A lone arginine stands among the aromatic rings and small hydrophobic side chains of the site studied here, a surface built mostly from β-strands on a MORN repeat-containing protein from Stramenopiles.

Target sequence: MGKSKKEPEPEIEPEVEPEPEPEPEPEPVLQRGTGTFTFSDGSTYVGEWSELSPSPKIKSGQGTFKSGPESYTGTWENDMMNGQGTQTFATGATYTGSFENNLYSGEGIYTWPDKCTYEGGWKDSKMHGFGVYKDGEGVEFKGQFFNGKYNNGRAFVSLR

Starting design, a 63-residue minibinder: EIIEIDVNELFEKIGIKEKDLEIEEKRAESPYVKVPGEIIMLRRILREMGYTPEKLYELLKKQ

Predicted complex (target, then binder):
């Protein structure tokens, strides 16, 4: 009536091969190249890339990204604008200068659609350090900018 | 001839306050790069408030 039954399977020990060491995972290999890429939203990238498999290719090196009327041509790092470049907006505004992780940084010139300009220092995409704002109607603002504010500055205005 | 304007001195003399600069910065919101309120205000003074460069020169002459 009762069934007993736990019966362990006999251990098989005719020859024990050493357990294999786990195989090391292959190390990722950094690759670089150039290419033309079209993304699902219709934007494009033409330029240099890098790839650390199994991660996908990222923008790295010189390249141009376009999305409709907007563009960036310049240096890329980690899919971000980084180094020297020119960014153009649909409004006609432009920035030419240094970028750090997609932000204006260092020295650069920003031109507004109405052709006013700022040439000078940048930090976190804000005017920073010494700079000159020109409005094209004879007014020039020179001085120190901090966090996008115009500090302790002088304006130079043409009398005619 | 080009005149040099101390912007803070001008604002003090004609009664431009910090809050006026903040209002101008807010009204200009949404460009990718913000223009400082002092610049917006001086341009407004010259273009909208009837101050020609010559009037500013006369206003700021030392006694």
């Amino acid at each position: 009536m009762g069934k007993s039954k736990k019966e362990p399977e006999p251990e098989i020990e005719p020859e024990v091969e050493p357990e294999p060491e786990p195989e090391p995972e292959p190390e990722p290999v950094l690759q670089r190249g150039t290419g033309t890429f079209t993304f699902s939203d219709g934007s494009t990238y033409v330029g240099e890339w890098s790839e650390l498999s199994p991660s996908p290719k990222i923008k790295s090196g010189q390249g141009t990204f376009k999305s409709g009327p907007e563009s960036y041509t310049g240096t890329w790092e980690n899919d971000m604008m980084n180094g020297q470049g020119t960014q153009t907006f649909a409004t006609g505004a432009t920035y030419t200068g240094s970028f750090e992780n997609n932000l204006y940084s260092g020295e650069g010139i920003y031109t507004w659609p109405d052709k006013c300009t700022y040439e000078g220092g940048w930090k976190d995409s804000k005017m920073h350090g010494f700079g000159v704002y020109k409005d094209g109607e004879g007014v020039e603002f020179k001085g120190q900018f901090f966090n996008g504010k115009y500090n302790n500055g002088r304006a130079f205005v043409s009398l005619r | 001839e080009i005149i040099e304007i101390d912007v803070n001195e001008l604002f003090e003399k004609i009664g431009i306050k910090e809050k006026d600069l903040e209002i101008e910065e807010k009204r200009a919101e949404s460009p990718y790069v913000k223009v400082p309120g002092e610049i917006i205000m001086l341009r407004r003074i010259l273009r909208e408030m009837g101050y020609t460069p010559e009037k500013l020169y006369e206003l700021l002459k030392k006694q």

The binder's first strand paired with the backbone of target A155, V157 and L159, while its E4 and D6 formed salt bridges with that arginine, target R154. A binder loop and the third helix covered the aromatic surface. All structures described here, and all gains, losses and neutral effects, are computational estimates rather than measurements. Residues belong to the binder unless marked as the target's.

## Variant 1: I39M

With I39M in place, the binder was predicted to bind worse than the starting design. In the third helix, I39 lay against target Y133, F141, F145 and Y150, and methionine reached the same four rings. The contacts do not explain the loss, though a rigid, branched side chain may fit this pocket better than a flexible one.

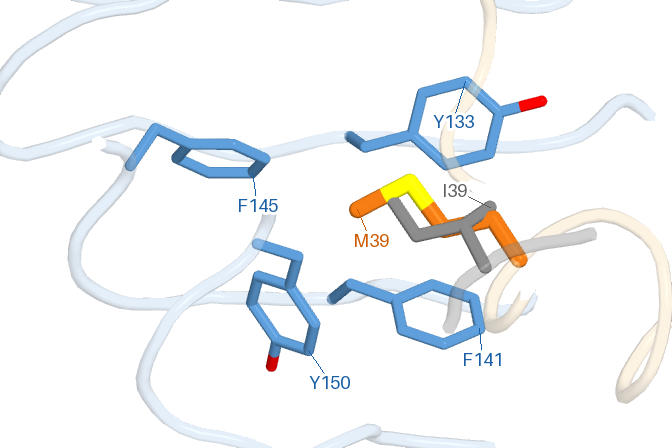
I39M among target Y133, F141, F145 and Y150, with the old side chain gray, the new one orange and target residues blue. Dashes in these pictures mark polar contacts in a single prediction; the text counts only contacts that most of the models share.

## Variant 2: E4L/V35M

According to the prediction, E4L/V35M made the binder worse at holding the target. In the strand, L4 still touched target R154 and F156 but could not form a salt bridge. In the loop, M35 kept valine's partners, target W112 and Y133. Among other shifts, nearby V33 lost its backbone hydrogen bond to target W112. Either the missing charge or a disturbed loop could be responsible, and both edits were dropped.

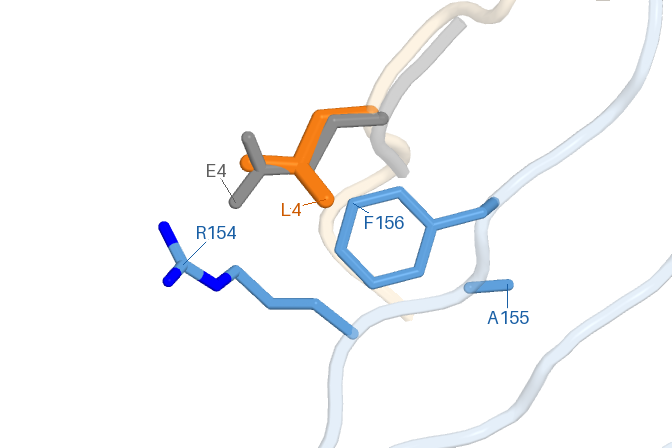
E4L beside target R154, A155 and F156.

## Variant 3: I2T

The computed verdict on I2T was neutral for binding. Isoleucine at this strand position had leaned on target F156, whereas threonine met target V157. Both are β-branched and suit strands, which may explain the tolerance. The starting design remained the best design so far.

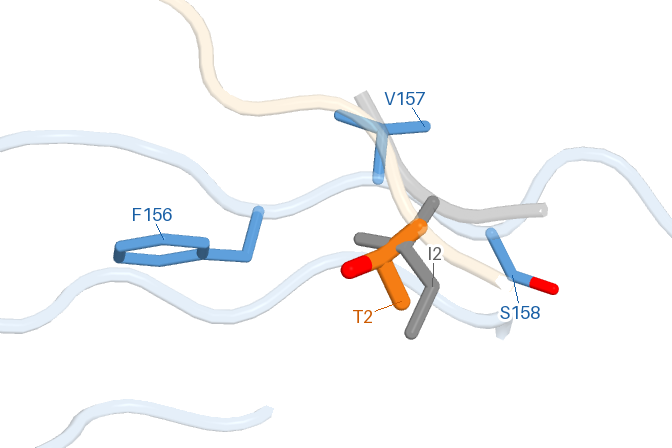
I2T beside target F156, V157 and S158.

## Variant 4: I3V/P36K/R47E

Applied to the best design so far, I3V/P36K/R47E strongly disfavored predicted binding, and the variant could not be placed reliably on the target. Previously, I3 had touched target V157 and L159, loop residue P36 had nestled among target M127, F145, K149 and Y150, and R47 had formed a salt bridge with target E137. Lysine in a largely hydrophobic pocket and glutamate facing another acid are both plausible liabilities, but no edit was isolated. None was kept.

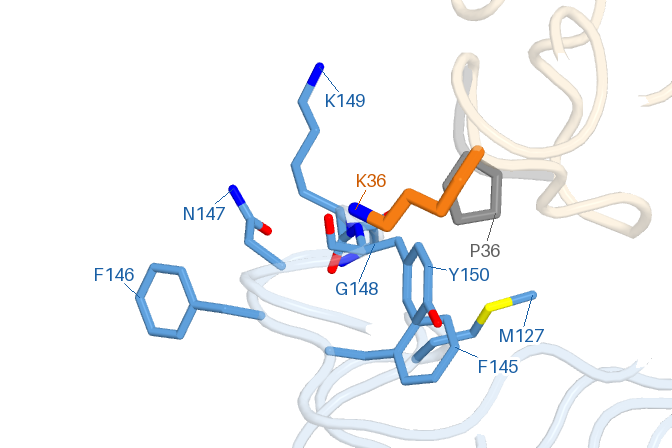
P36K laid onto the earlier design's pose, with target M127, F145, K149 and Y150 among the residues drawn.

## Variant 5: N8K

With N8K in place, the binder was expected to bind about the same. Asparagine and lysine alike only grazed target N152 from the first helix, so the added charge found no evident partner. The starting design was retained.

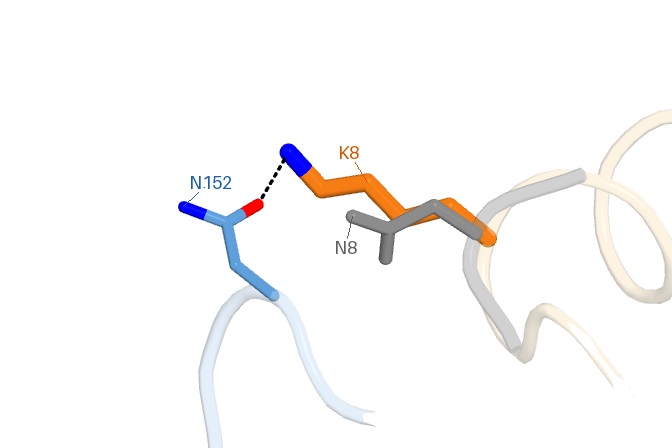
N8K near target N152.

## Variant 6: E38N

The prediction left the E38N binder no better or worse at holding the target. In the third helix, asparagine preserved glutamate's contact with target Y150 and added a hydrogen bond to its backbone. Such a bond may only repay the cost of displacing water. The edit was not carried forward.

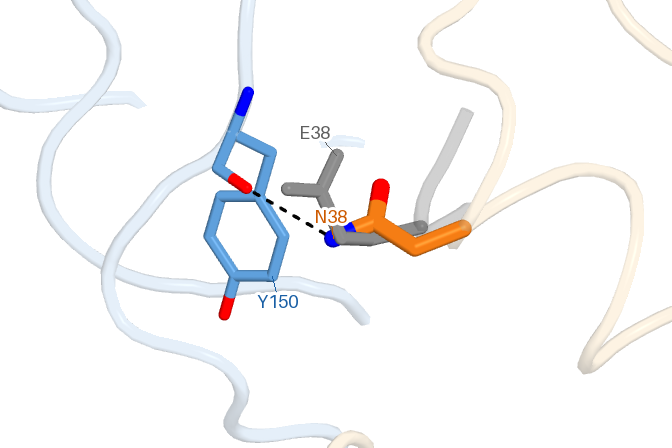
E38N against target Y150.

## Variant 7: I2T/Y32G/Y51F

The combination I2T/Y32G/Y51F was computed to stabilize binding and became the best design so far. T2 again traded target F156 for V157. Glycine gave up Y32's contact with target F89 and only brushed target Y110, while neighboring V33 gained a backbone hydrogen bond to that tyrosine. Neither ring at loop position 51 made steady target contact. V7 gained a backbone hydrogen bond with target G153, as it had without benefit in variants 1 and 6.

Glycine may have let its loop settle closer. Since I2T alone had been neutral, the loop edits probably mattered, but their shares cannot be separated.

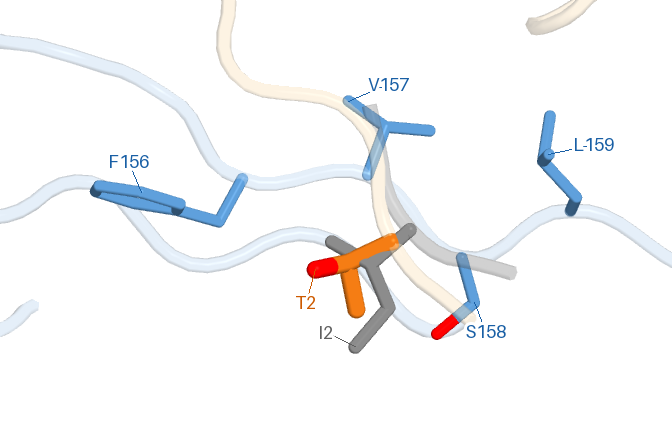
I2T alongside target F156, V157, S158 and L159.

## Variant 8: K17T/T52D

Added to the best design so far, K17T/T52D favored predicted binding, and both edits were kept. Neither loop position had lasting contact with the target before or after. Elsewhere, R43 gained a hydrogen bond to target Y133 and contact with target F141, V7 reached target Y150, and T2 and P53 lost touch with target V157. The benefit was presumably indirect, perhaps through the shape of the binder's loops.

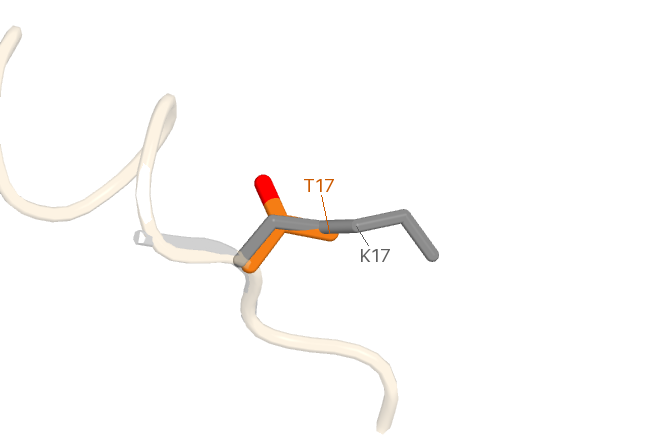
K17T, with no target residue close enough to be drawn.

## Variant 9: I5L

With I5L in place, modelled binding stayed about the same. Leucine maintained the strand's backbone hydrogen bond with target A155 and added contact with target V157. Backbone pairing may matter more here than the exact aliphatic shape. Isoleucine was retained.

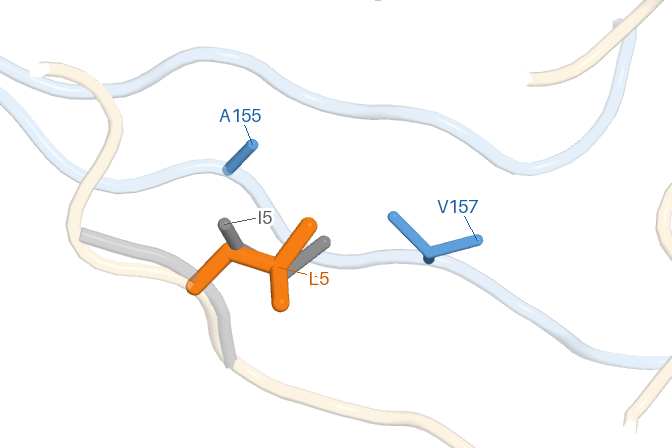
I5L beside target A155 and V157.

## Variant 10: I5W

According to the prediction, I5W weakened the binder's hold, and it was discarded. Tryptophan kept the backbone bond and touched both target A155 and V157, while D6 lost its salt bridge with target R154. Despite the added contact, the bulky ring may have strained the strand's fit in a way leucine did not.

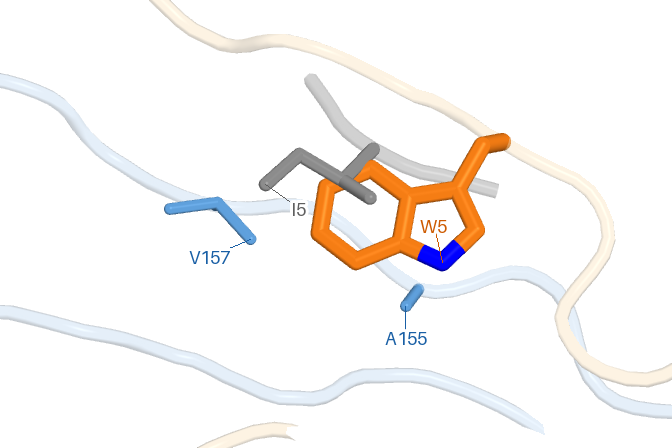
I5W beside target A155 and V157.

## Variant 11: N8K

The computed verdict on N8K, applied to the design from variant 8, was stabilizing for binding, and it was carried forward. Asparagine had skimmed target N152, whereas lysine had no stable target contact, so the contacts offer no explanation. The same edit had been neutral in the starting design, suggesting that its effect depended on the surrounding sequence.

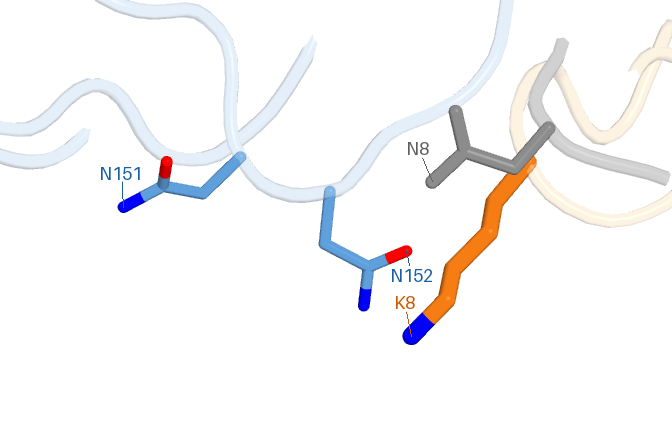
N8K near target N151 and N152.

## Variant 12: E4W/R43H/L46V

Applied to the best design so far, E4W/R43H/L46V sharply disfavored modelled binding and left no trustworthy bound arrangement. E4 had paired with target R154. In the third helix, R43 had bridged to target D135 and E137 and hydrogen-bonded to target Y133, while L46 had rested on target V139 and V157. Tryptophan removed a charge, histidine lacked arginine's reach and dependable charge, and valine shortened a hydrophobic side chain. Any of these could have contributed, and all were dropped.

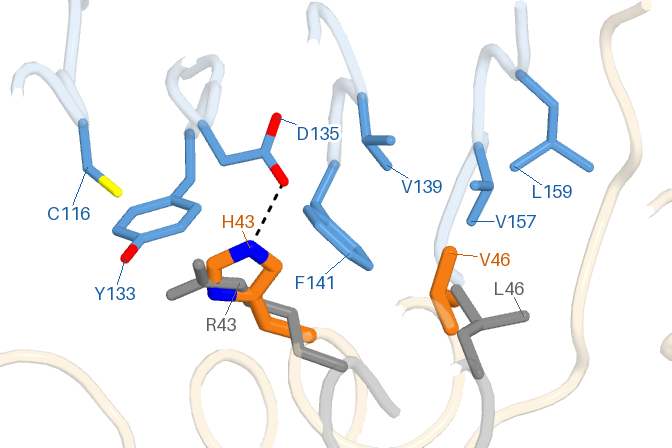
R43H and L46V with target residues including Y133, D135, V139, F141 and V157.

## Variant 13: E12K

With E12K in place, the binder was predicted to bind much as before. Neither side chain at this first-helix position engaged the target steadily, which probably explains why reversing the charge mattered little. The edit was not kept.

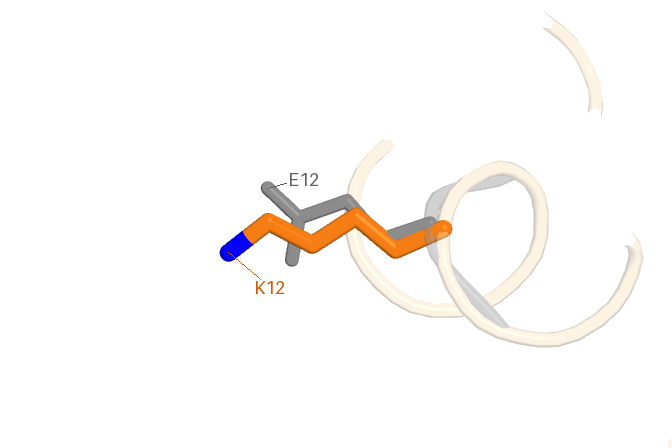
E12K, with no target residue near enough to be shown.

## Variant 14: I5M

By the prediction, I5M made the binder no better or worse at holding the target, and isoleucine stayed. Like leucine, methionine kept the backbone bond with target A155 and reached target V157. New hydrogen bonds from T2 to target S158 and from E38 to target Y150 and N151 may have offset the loss of D6's salt bridge and of V7's contacts with target G153 and R154. That salt bridge had also vanished with I5W, so its loss alone is unlikely to explain tryptophan's result.

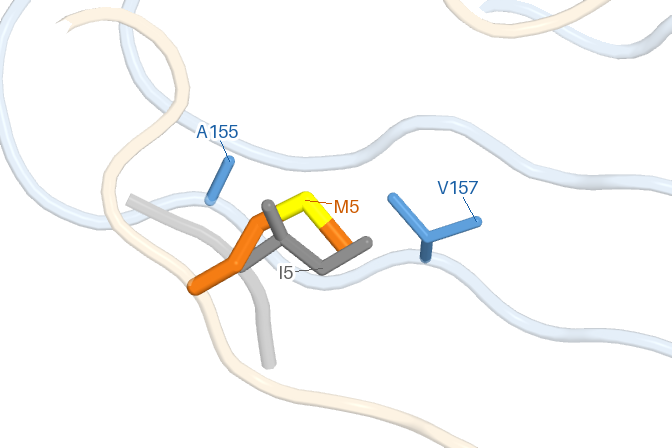
I5M beside target A155 and V157, with the old binder laid onto the new pose.

## Variant 15: D6N/E25L

The pair D6N/E25L was computed to destabilize binding and was set aside. In the strand, N6 touched target R154 without the former salt bridge. In the second helix, E25 had formed a salt bridge with target K149, but leucine made no persistent contact. I39 gained contact with target Y150, apparently too little to compensate.

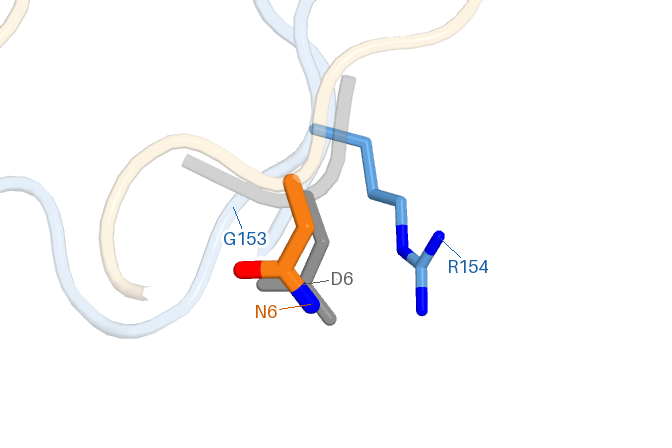
D6N near target G153 and R154.

## Variant 16: D6P

Applied to the best design so far, D6P was neutral for predicted binding and was not adopted. Proline gave up the salt bridge and scarcely met target G153 and R154, while I5 regained contact with target V157. A charge at position 6 thus seemed dispensable. This points toward E25L as the costlier edit in variant 15, although proline may have compensated in ways asparagine could not.

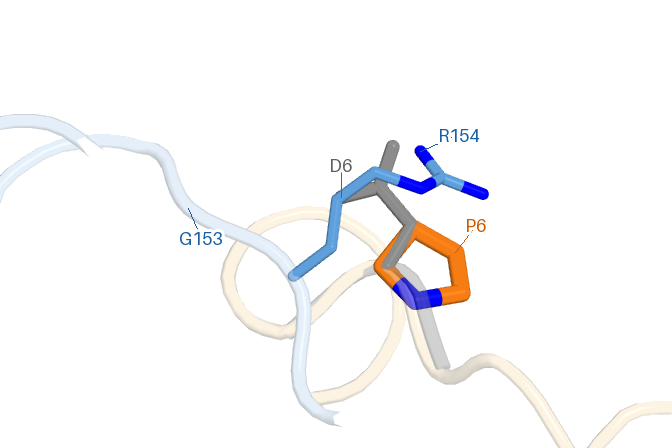
D6P near target G153 and R154.

## The final design

The overall best was variant 11, carrying I2T/N8K/K17T/Y32G/Y51F/T52D, and it was predicted to bind far better than the start. In its confidently modelled interface, F51 lay against target E137, V139 and V157.

Final sequence: ETIEIDVKELFEKIGITEKDLEIEEKRAESPGVKVPGEIIMLRRILREMGFDPEKLYELLKKQ

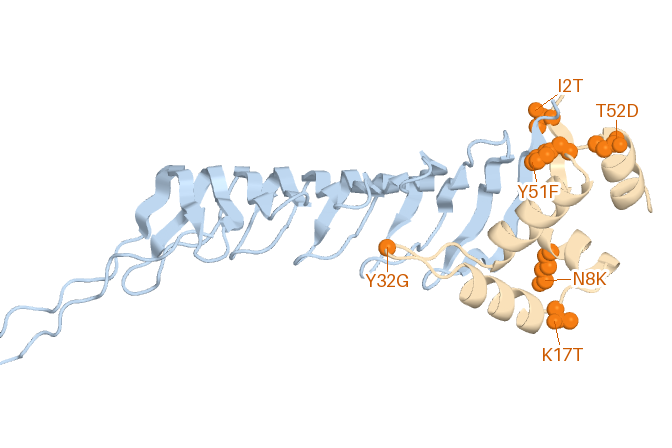
The whole final complex, with the target pale blue, the binder pale orange and side chains that differ from the start as orange spheres.

## What the target wants

The predictions favored a strand whose backbone pairs with target A155, V157 and L159 through positions 5, 3 and 1, with an aliphatic side chain at 5. The aromatic surface was covered by compact hydrophobic residues: V33, V35, P36 and I39. Around it, the favored designs matched charges, with E4 at target R154, E25 at target K149, and R43 and R47 at the acidic patch of target D135 and E137. Support for those pairs came from combined edits, while positions 2, 6 and 38 each tolerated a substitution.

The predictions argued against tryptophan at 5, methionine at 39, and combinations that disrupt salt bridges and hydrophobic contacts together. Predicted gains came from editing loops and the rim of the interface while leaving its central side chains intact.